Substitutions in a nanobody designed against a Sulfitobacter ferritin-like domain-containing protein

Target sequence: MQVISFNEMYISELQEARSFEAQLIRALPDMIAKAGDPDLKQALKTHQSETRGHLEHVTEILRRHEASLEEHKDHSMERLLSEADKWADMIEDRDQRDAGIIASAQRIEHYEMAVYGTLAAWAKQLGLGEDEKDLRAILTEEQAADKKLTMLAEKEINPSAT

Starting nanobody: QVQLQESGGGLVQPGGSLRLSCAASGSDLDVSRVGWYRQAPGKQREPVAISRVSGSAKYAEPVKGRFTISRDNAQNKVYLQMNSLKPEDTAVYYCWLLDLLTGKESWGQGTQVTVSS

Structure prediction before any mutation:
């Protein structure tokens, strides 16, 4: 059945999302430590707390579907995090480094927004209302985190880096 | 390797209280769902209380208002305060942990709770 095949696509993409949330949780402490600006540190700490909740929600969805939680590796997030580390190590000036951290964090946020937007649309098509509600709530939090980073970059960090 | 060790079980009279404790090692409770399950004789193991990473807790209907789950992430401890105990609460109580980073479940060995006159 095509719905069964589409459902397997949905589950596989949820397993990718679970992987990238777990990777981000492991990486955020170092990113927070490298941030110099106190407001940037706080924004990253707030997002760390949100990311733990996102991992739990995706895990809960997968368990409702009796899907595997075995280790899965999202290669896109792995590369995004690797590039974030490269930028942070390459930039000596604190203010310029903070601008780079925001750029990297926003790339990560937009990747996550794309995936959660897709998952929410697929959940809707599959008639999975509880899943769709949870996924749209996550998407809203990712969108809000991105907007906070943009505001911080434009009002404070980028002007100081120039 | 995650290891869970329960304590605090025992014999108590109806209407009494017990506090179960679970020591977790090899895990980070900041990224774990934790909880308590129980298994009465002749019955399947059932969830009693689940503490989510988000800070919320979920309770089985028969224990709502009588049991409270709590955790101390810094000390790697999980607790179940059981008040107004009834004979129906007699069971082996198991500490449970889901490591959200690995997706692996862990179970304790269980502690017997007996509510009898």
């Amino acid at each position: 059945m095509q719905v069964i095949s589409f459902n397997e696509m949905y589950i596989s993409e949820l397993q990718e999302a679970r992987s990238f949330e777990a990777q981000l949780i492991r990486a955020l402490p170092d990113m927070i430590a490298k941030a110099g600006d106190p407001d940037l540190k706080q924004a990253l700490k707030t997002h760390q707390s949100e990311t733990r909740g996102h991992l739990e929600h995706v895990t809960e969805i997968l368990r409702r579907h009796e899907a595997s939680l075995e280790e899965h590796k999202d290669h896109s997030m792995e590369r995004l995090l690797s590039e974030a580390d490269k930028w942070a190590d390459m930039i000596e000036d604190r203010d310029q480094r903070d601008a780079g951290i925001i750029a990297s964090a926003q790339r990560i946020e937009h990747y996550e927004m794309a995936v959660y937007g897709t998952l929410a649309a697929w959940a809707k098509q599959l008639g999975l209302g509880e899943d769709e509600k949870d996924l749209r709530a996550i998407l809203t939090e990712e969108q809000a985190a991105d907007k906070k980073l943009t505001m911080l970059a434009e009002k404070e960090i980028n002007p100081s880096a120039t | 390797q995650v290891q869970l060790q329960e304590s605090g079980g025992g014999l108590v009279q109806p209407g009494g209280s017990l506090r179960l404790s679970c020591a977790a090692s090899g895990s980070d409770l900041d990224v774990s769902r934790v909880g308590w399950y129980r298994q009465a004789p002749g019955k399947q193991r059932e969830p009693v209380a689940i503490s989510r990473v988000s800070g919320s807790a979920k309770y089985a209907e028969p224990v709502k208002g009588r049991f409270t789950i709590s955790r101390d992430n810094a000390q790697n401890k999980v607790y179940l305060q059981m008040n107004s105990l009834k004979p129906e609460d007699t069971a082996v109580y198991y500490c449970w942990l889901l490591d959200l980073l690995t997706g692996k479940e862990s179970w304790g060995q269980g502690t017997q709770v007996t509510v009898s006159s």

The site was a largely helical surface of the target, where Ala22, Ile25 and Leu55 offered nonpolar contacts among the charged Arg18, Arg52, Glu56, Glu60 and Arg63. The nanobody met it with its binding loops, CDR1, CDR2 and CDR3. Numbering is sequential along each chain and follows no antibody scheme. All substitutions were in the nanobody, and each mutant was built from and compared with the current lead. Structures and outcomes alike were computed from predicted interfaces, not measured.

The first mutant changed serine 54 to threonine in CDR2 and leucine 101 to isoleucine in CDR3. Ser54 had grazed target Glu56, while Leu101 had rested on target Ala22 and Ile25 and made a backbone hydrogen bond to Arg18. The calculation disfavored the pair. No reliable binding arrangement emerged. Both new side chains branch near the backbone, which may have crowded either loop.

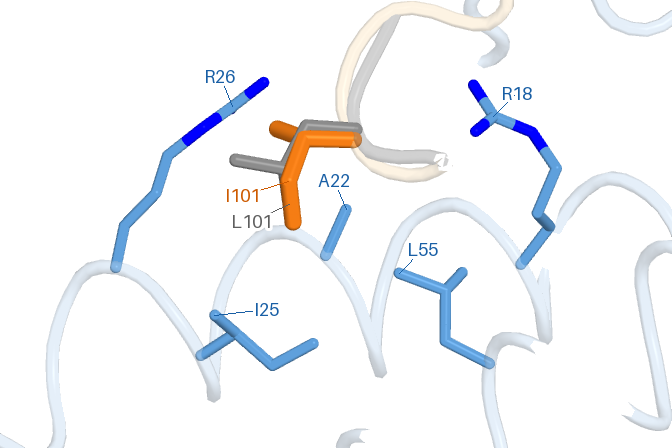
Leucine 101 to isoleucine near target Arg18, Ala22 and Ile25, with the old side chain gray, the new one orange and target residues blue. Each close-up shows one of several predicted models, with close polar atoms joined by dashes; the discussion ignores those that don't recur across predictions.

In CDR2, arginine 52 to phenylalanine was combined with valine 53 to serine. The arginine had contacted target Glu56 and formed a salt bridge with Glu60; the valine had lain against target Arg52 and Glu56, hydrogen bonding to the latter through its backbone. Predicted affinity fell. The complex was uncertain, and lost charge pairing or lost nonpolar contact could have been responsible.

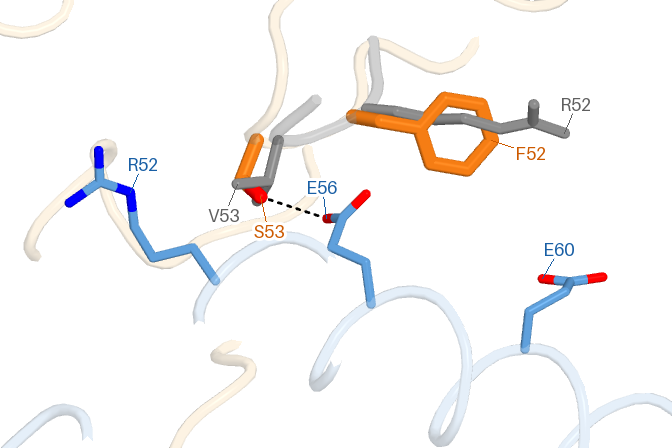
Arginine 52 to phenylalanine and valine 53 to serine, beside target Arg52, Glu56 and Glu60.

Next came aspartate 30 to glutamine in CDR1, with arginine 52 to lysine. Asp30 had leaned on target Arg52, and the nanobody's arginine had engaged target Glu56 and Glu60. This mutant was superior by the score and became the current lead. Gln30 still touched target Arg52, and Lys52 kept the Glu56 contact but lacked the salt bridge, so these contacts did not explain the gain.

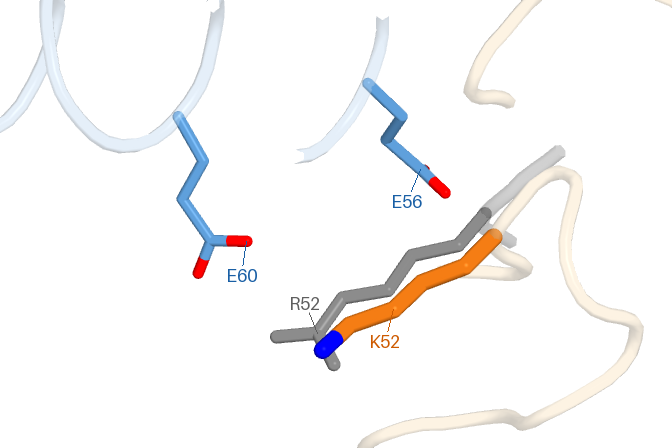
Arginine 52 to lysine, beside target Glu56 and Glu60.

Valine 53 to lysine was paired with tryptophan 96 to glutamine in CDR3. Val53 had sat against target Arg52 and Glu56, whereas Trp96 had only brushed target Arg63. The pair was predicted to be strongly deleterious, and the nanobody could not be placed with confidence. Lysine may have been repelled by target Arg52, or the tryptophan may have supported the shape of CDR3.

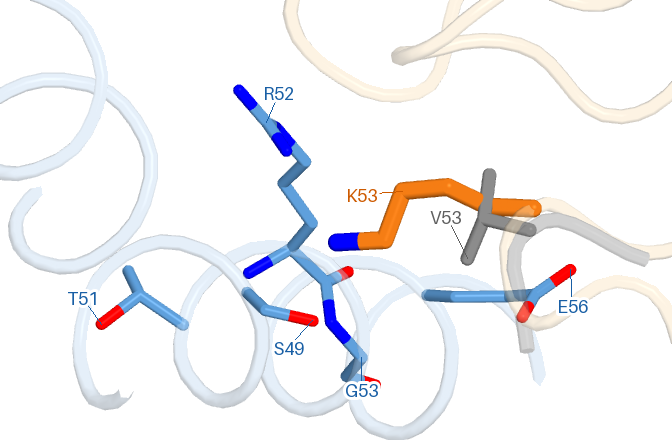
Valine 53 to lysine, overlaid on the earlier design's pose near target Arg52, Gly53 and Glu56.

Another mutant changed arginine 33 to tyrosine in CDR1 and leucine 98 to aspartate in CDR3. Arg33 had formed a salt bridge with target Glu56, and Leu98 had lain along target Arg63. The result was inferior by the score, with no dependable model of the complex. Aspartate can pair with arginine, but may have been a poor replacement for leucine's nonpolar surface; the tyrosine's effect could not be separated.

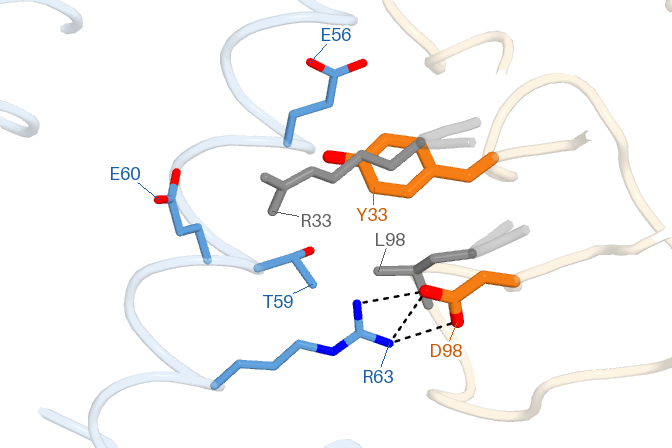
Arginine 33 to tyrosine and leucine 98 to aspartate, near target Glu56, Thr59, Glu60 and Arg63.

Within CDR3, leucine 98 to glycine accompanied leucine 101 to valine. The former leucine had covered target Arg63, the latter Ala22 and Ile25. Predicted affinity fell sharply, and the binding geometry was unresolved. Both substitutions removed hydrophobic surface, and glycine may also have loosened the loop.

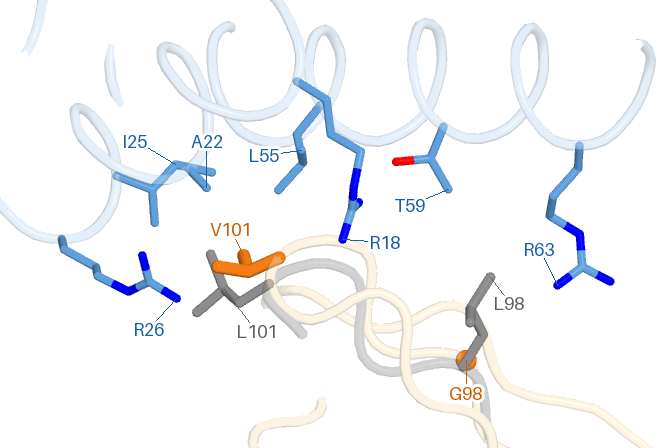
Leucine 98 to glycine and leucine 101 to valine, overlaid on the earlier design's pose near target Ala22, Ile25 and Arg63.

Leucine 100 to phenylalanine was tested alone. This CDR3 leucine had nestled against target Leu55, Glu56 and Thr59, with a backbone hydrogen bond to Arg18. The calculation strongly disfavored the substitution and gave no trustworthy placement. Since phenylalanine is also hydrophobic, its larger, flat ring was probably the wrong shape for this spot.

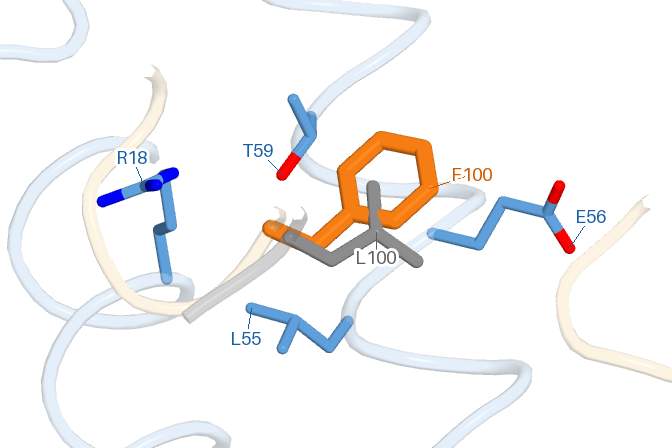
Leucine 100 to phenylalanine, among target Arg18, Leu55, Glu56 and Thr59.

Leucine 101 to phenylalanine was then joined by glutamate 105 to aspartate, also in CDR3. Leu101 had contacted target Ala22 and Ile25, and Glu105 had formed a salt bridge with target Arg63. The combination was predicted to be deleterious, and its contacts could not be assigned. The ring may have been too bulky, or the aspartate too short to reach its partner.

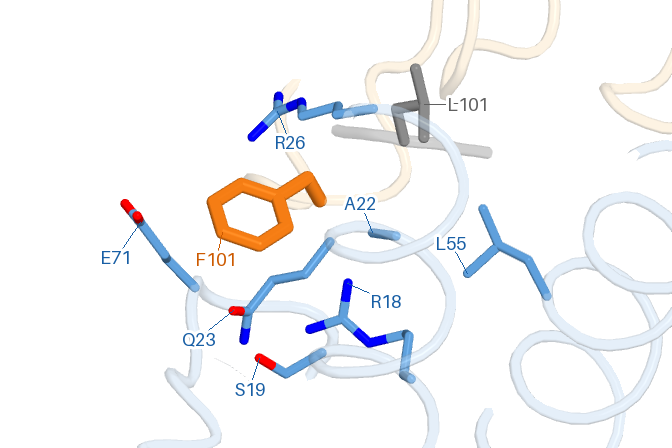
Leucine 101 to phenylalanine, near target Arg18, Ala22, Arg26 and Leu55.

The next mutant changed valine 31 to isoleucine in CDR1 and lysine 52 to arginine. Val31 had touched target Ile25 and Arg52, and Lys52 had touched target Glu56. Predicted affinity fell. The nanobody shifted: Ile31 met target Ala22, Ile25, Arg26 and Leu55, the restored arginine stayed on Glu56, and nanobody Asp28 gained a salt bridge with target Arg26. However, Gln30, Leu98 and Leu100 lost their respective contacts with target Arg52, Arg63 and Glu56, and nanobody Arg33 approached the like-charged Arg63. These costs probably outweighed the gains.

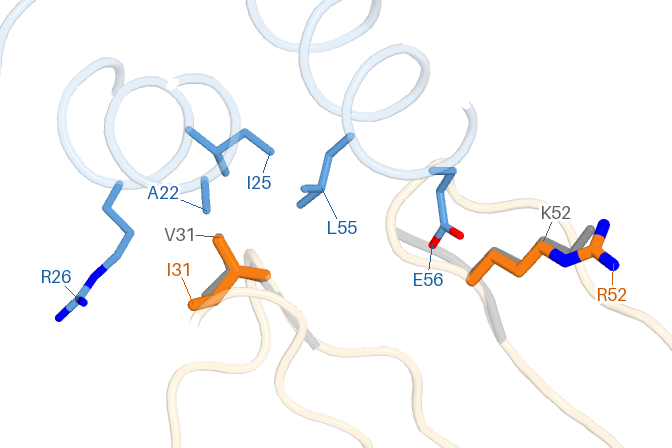
Valine 31 to isoleucine and lysine 52 to arginine near target Ile25, Arg26 and Glu56, with the earlier nanobody overlaid on the new pose.

Glutamine 30 to aspartate was combined with valine 31 to leucine. Both old residues had contacted target Arg52, and Val31 also Ile25. The mutant was far inferior by the score and had no well-defined position on the target. Because the starting design had accommodated Asp30, the extra bulk at position 31 was the likelier cause.

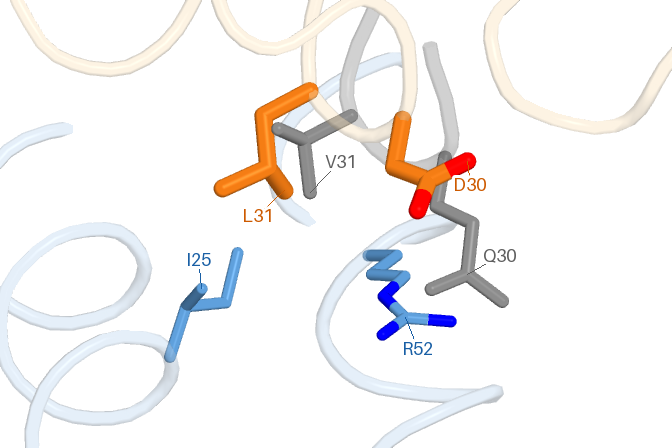
Glutamine 30 to aspartate and valine 31 to leucine, beside target Ile25 and Arg52.

Valine 31 to glutamine came with leucine 100 to tryptophan. Val31 had lain against target Ile25 and Arg52, and Leu100 against target Leu55, Glu56 and Thr59. The calculation heavily disfavored the pair. No reliable complex was obtained, but the result agreed with the earlier mutants in suggesting little room for larger side chains at these positions.

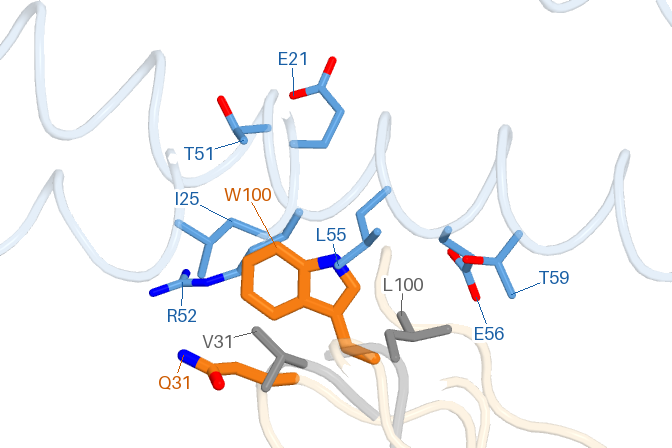
Valine 31 to glutamine and leucine 100 to tryptophan, overlaid on the earlier design's pose near target Ile25, Arg52, Leu55 and Thr59.

In CDR1, glutamine 30 to phenylalanine was paired with arginine 33 to isoleucine. Gln30 had touched target Arg52, and Arg33 had held its salt bridge with target Glu56. Predicted affinity rose, making this the current lead. Phe30 lay against target Arg52 and Ile33 against Glu56, while nanobody Lys52 gained a salt bridge with target Glu60. An aromatic ring can suit an arginine neighbor, and removing Arg33 may have eased crowding of positive charges near Lys52.

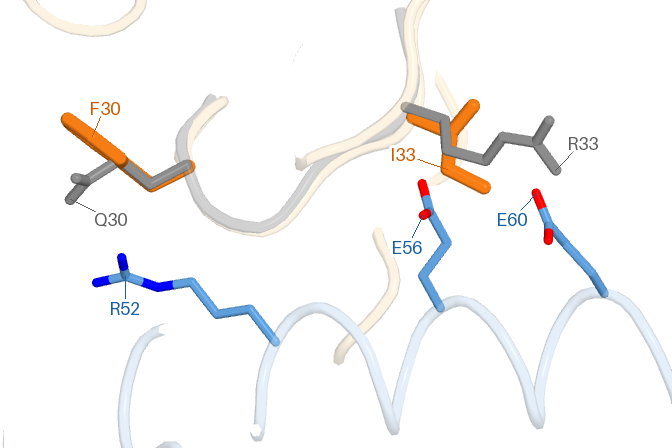
Glutamine 30 to phenylalanine and arginine 33 to isoleucine, near target Arg52, Glu56 and Glu60.

Phenylalanine 30 to aspartate and lysine 52 to arginine restored two starting residues. Phe30 had contacted target Arg52, and Lys52 had engaged target Glu56 and Glu60. The change was predicted to be about neutral and was not kept. Those contacts persisted, and nanobody Val31 regained contact with target Ile25. This mutant differed from the start only by Ile33, which pointed to that residue as the main source of the improvement so far.

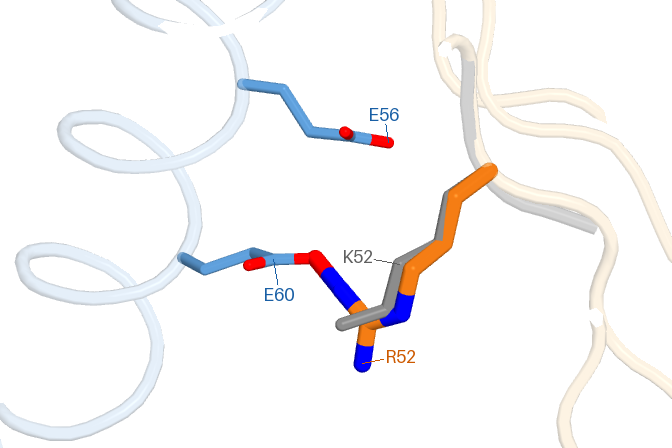
Lysine 52 to arginine, beside target Glu56 and Glu60.

Serine 56 to proline altered a CDR2 residue that had made no consistent contact with the target. The calculation favored this mutant, and it became the current lead. Pro56 also lacked a stable contact, but nanobody Ser54 now hydrogen bonded to target Glu56 through both backbone and side chain, and Val31 reached target Ile25. Proline restricts the backbone and may have held the loop in a suitable shape.

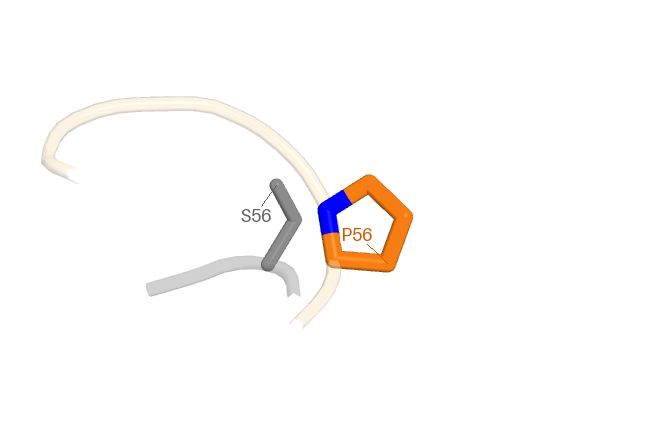
Serine 56 to proline, with no target residue near enough to be drawn.

Serine 54 to alanine was combined with threonine 102 to glutamate in CDR3. Ser54 had hydrogen bonded to target Glu56, and Thr102 had skimmed target Arg18 and Leu69. Predicted affinity was essentially unchanged, so the current lead stood. Ala54 kept only the backbone bond, and Glu102 formed a salt bridge with target Arg26. The loss and gain may have cancelled, or both may have mattered little.

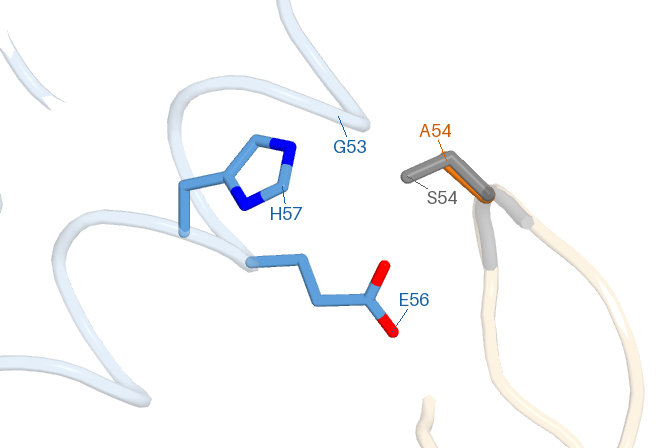
Serine 54 to alanine, near target Gly53, Glu56 and His57.

Isoleucine 33 to valine accompanied threonine 102 to serine. Ile33 had rested on target Glu56, and Thr102 had lightly touched target Arg18 and Leu69. The mutant was about equal by the score and was not carried forward. The smaller residues made the same contacts, suggesting that the removed carbons contributed little.

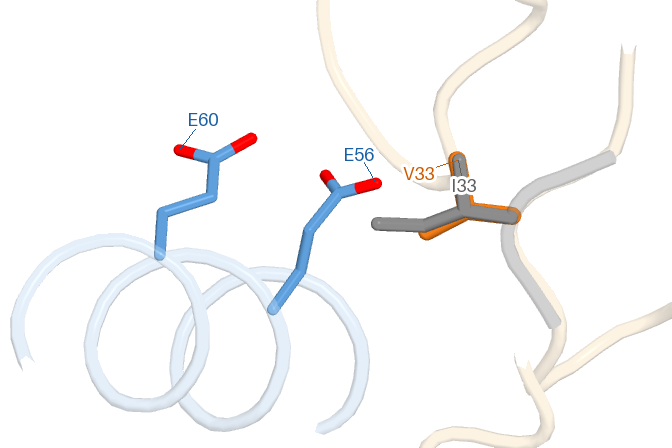
Isoleucine 33 to valine, beside target Glu56 and Glu60.

The best design overall carried Phe30, Ile33, Lys52 and Pro56. Its interface was confidently modelled, and its predicted affinity was far above that of the start.

Final nanobody: QVQLQESGGGLVQPGGSLRLSCAASGSDLFVSIVGWYRQAPGKQREPVAISKVSGPAKYAEPVKGRFTISRDNAQNKVYLQMNSLKPEDTAVYYCWLLDLLTGKESWGQGTQVTVSS

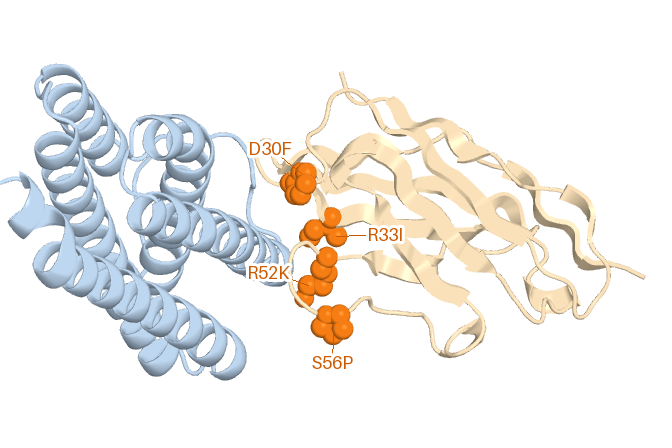
The final complex, with the target pale blue, the nanobody pale orange and side chains that differ from the start as orange spheres.

Against this target, the predictions favored closely fitted aliphatic side chains supported by salt bridges. In CDR3, that meant Leu100 on target Leu55, Glu56 and Thr59, Leu101 on Ala22 and Ile25, backbone bonds from both to Arg18, and Leu98 and Glu105 at target Arg63. Valines at nanobody positions 31 and 53 flanked target Arg52. Target Glu56 was best served by isoleucine or valine at position 33 and hydrogen bonds from CDR2, apparently helped by nanobody Pro56. Either lysine or arginine at position 52 could pair with target Glu60, and positions 30 and 102 appeared tolerant. The clearest thing to avoid was an aromatic ring at position 100. On the weaker evidence of paired substitutions, the predictions also disfavored enlarging Val31, making Val53 polar, replacing Leu98 or Leu101, and shortening Glu105.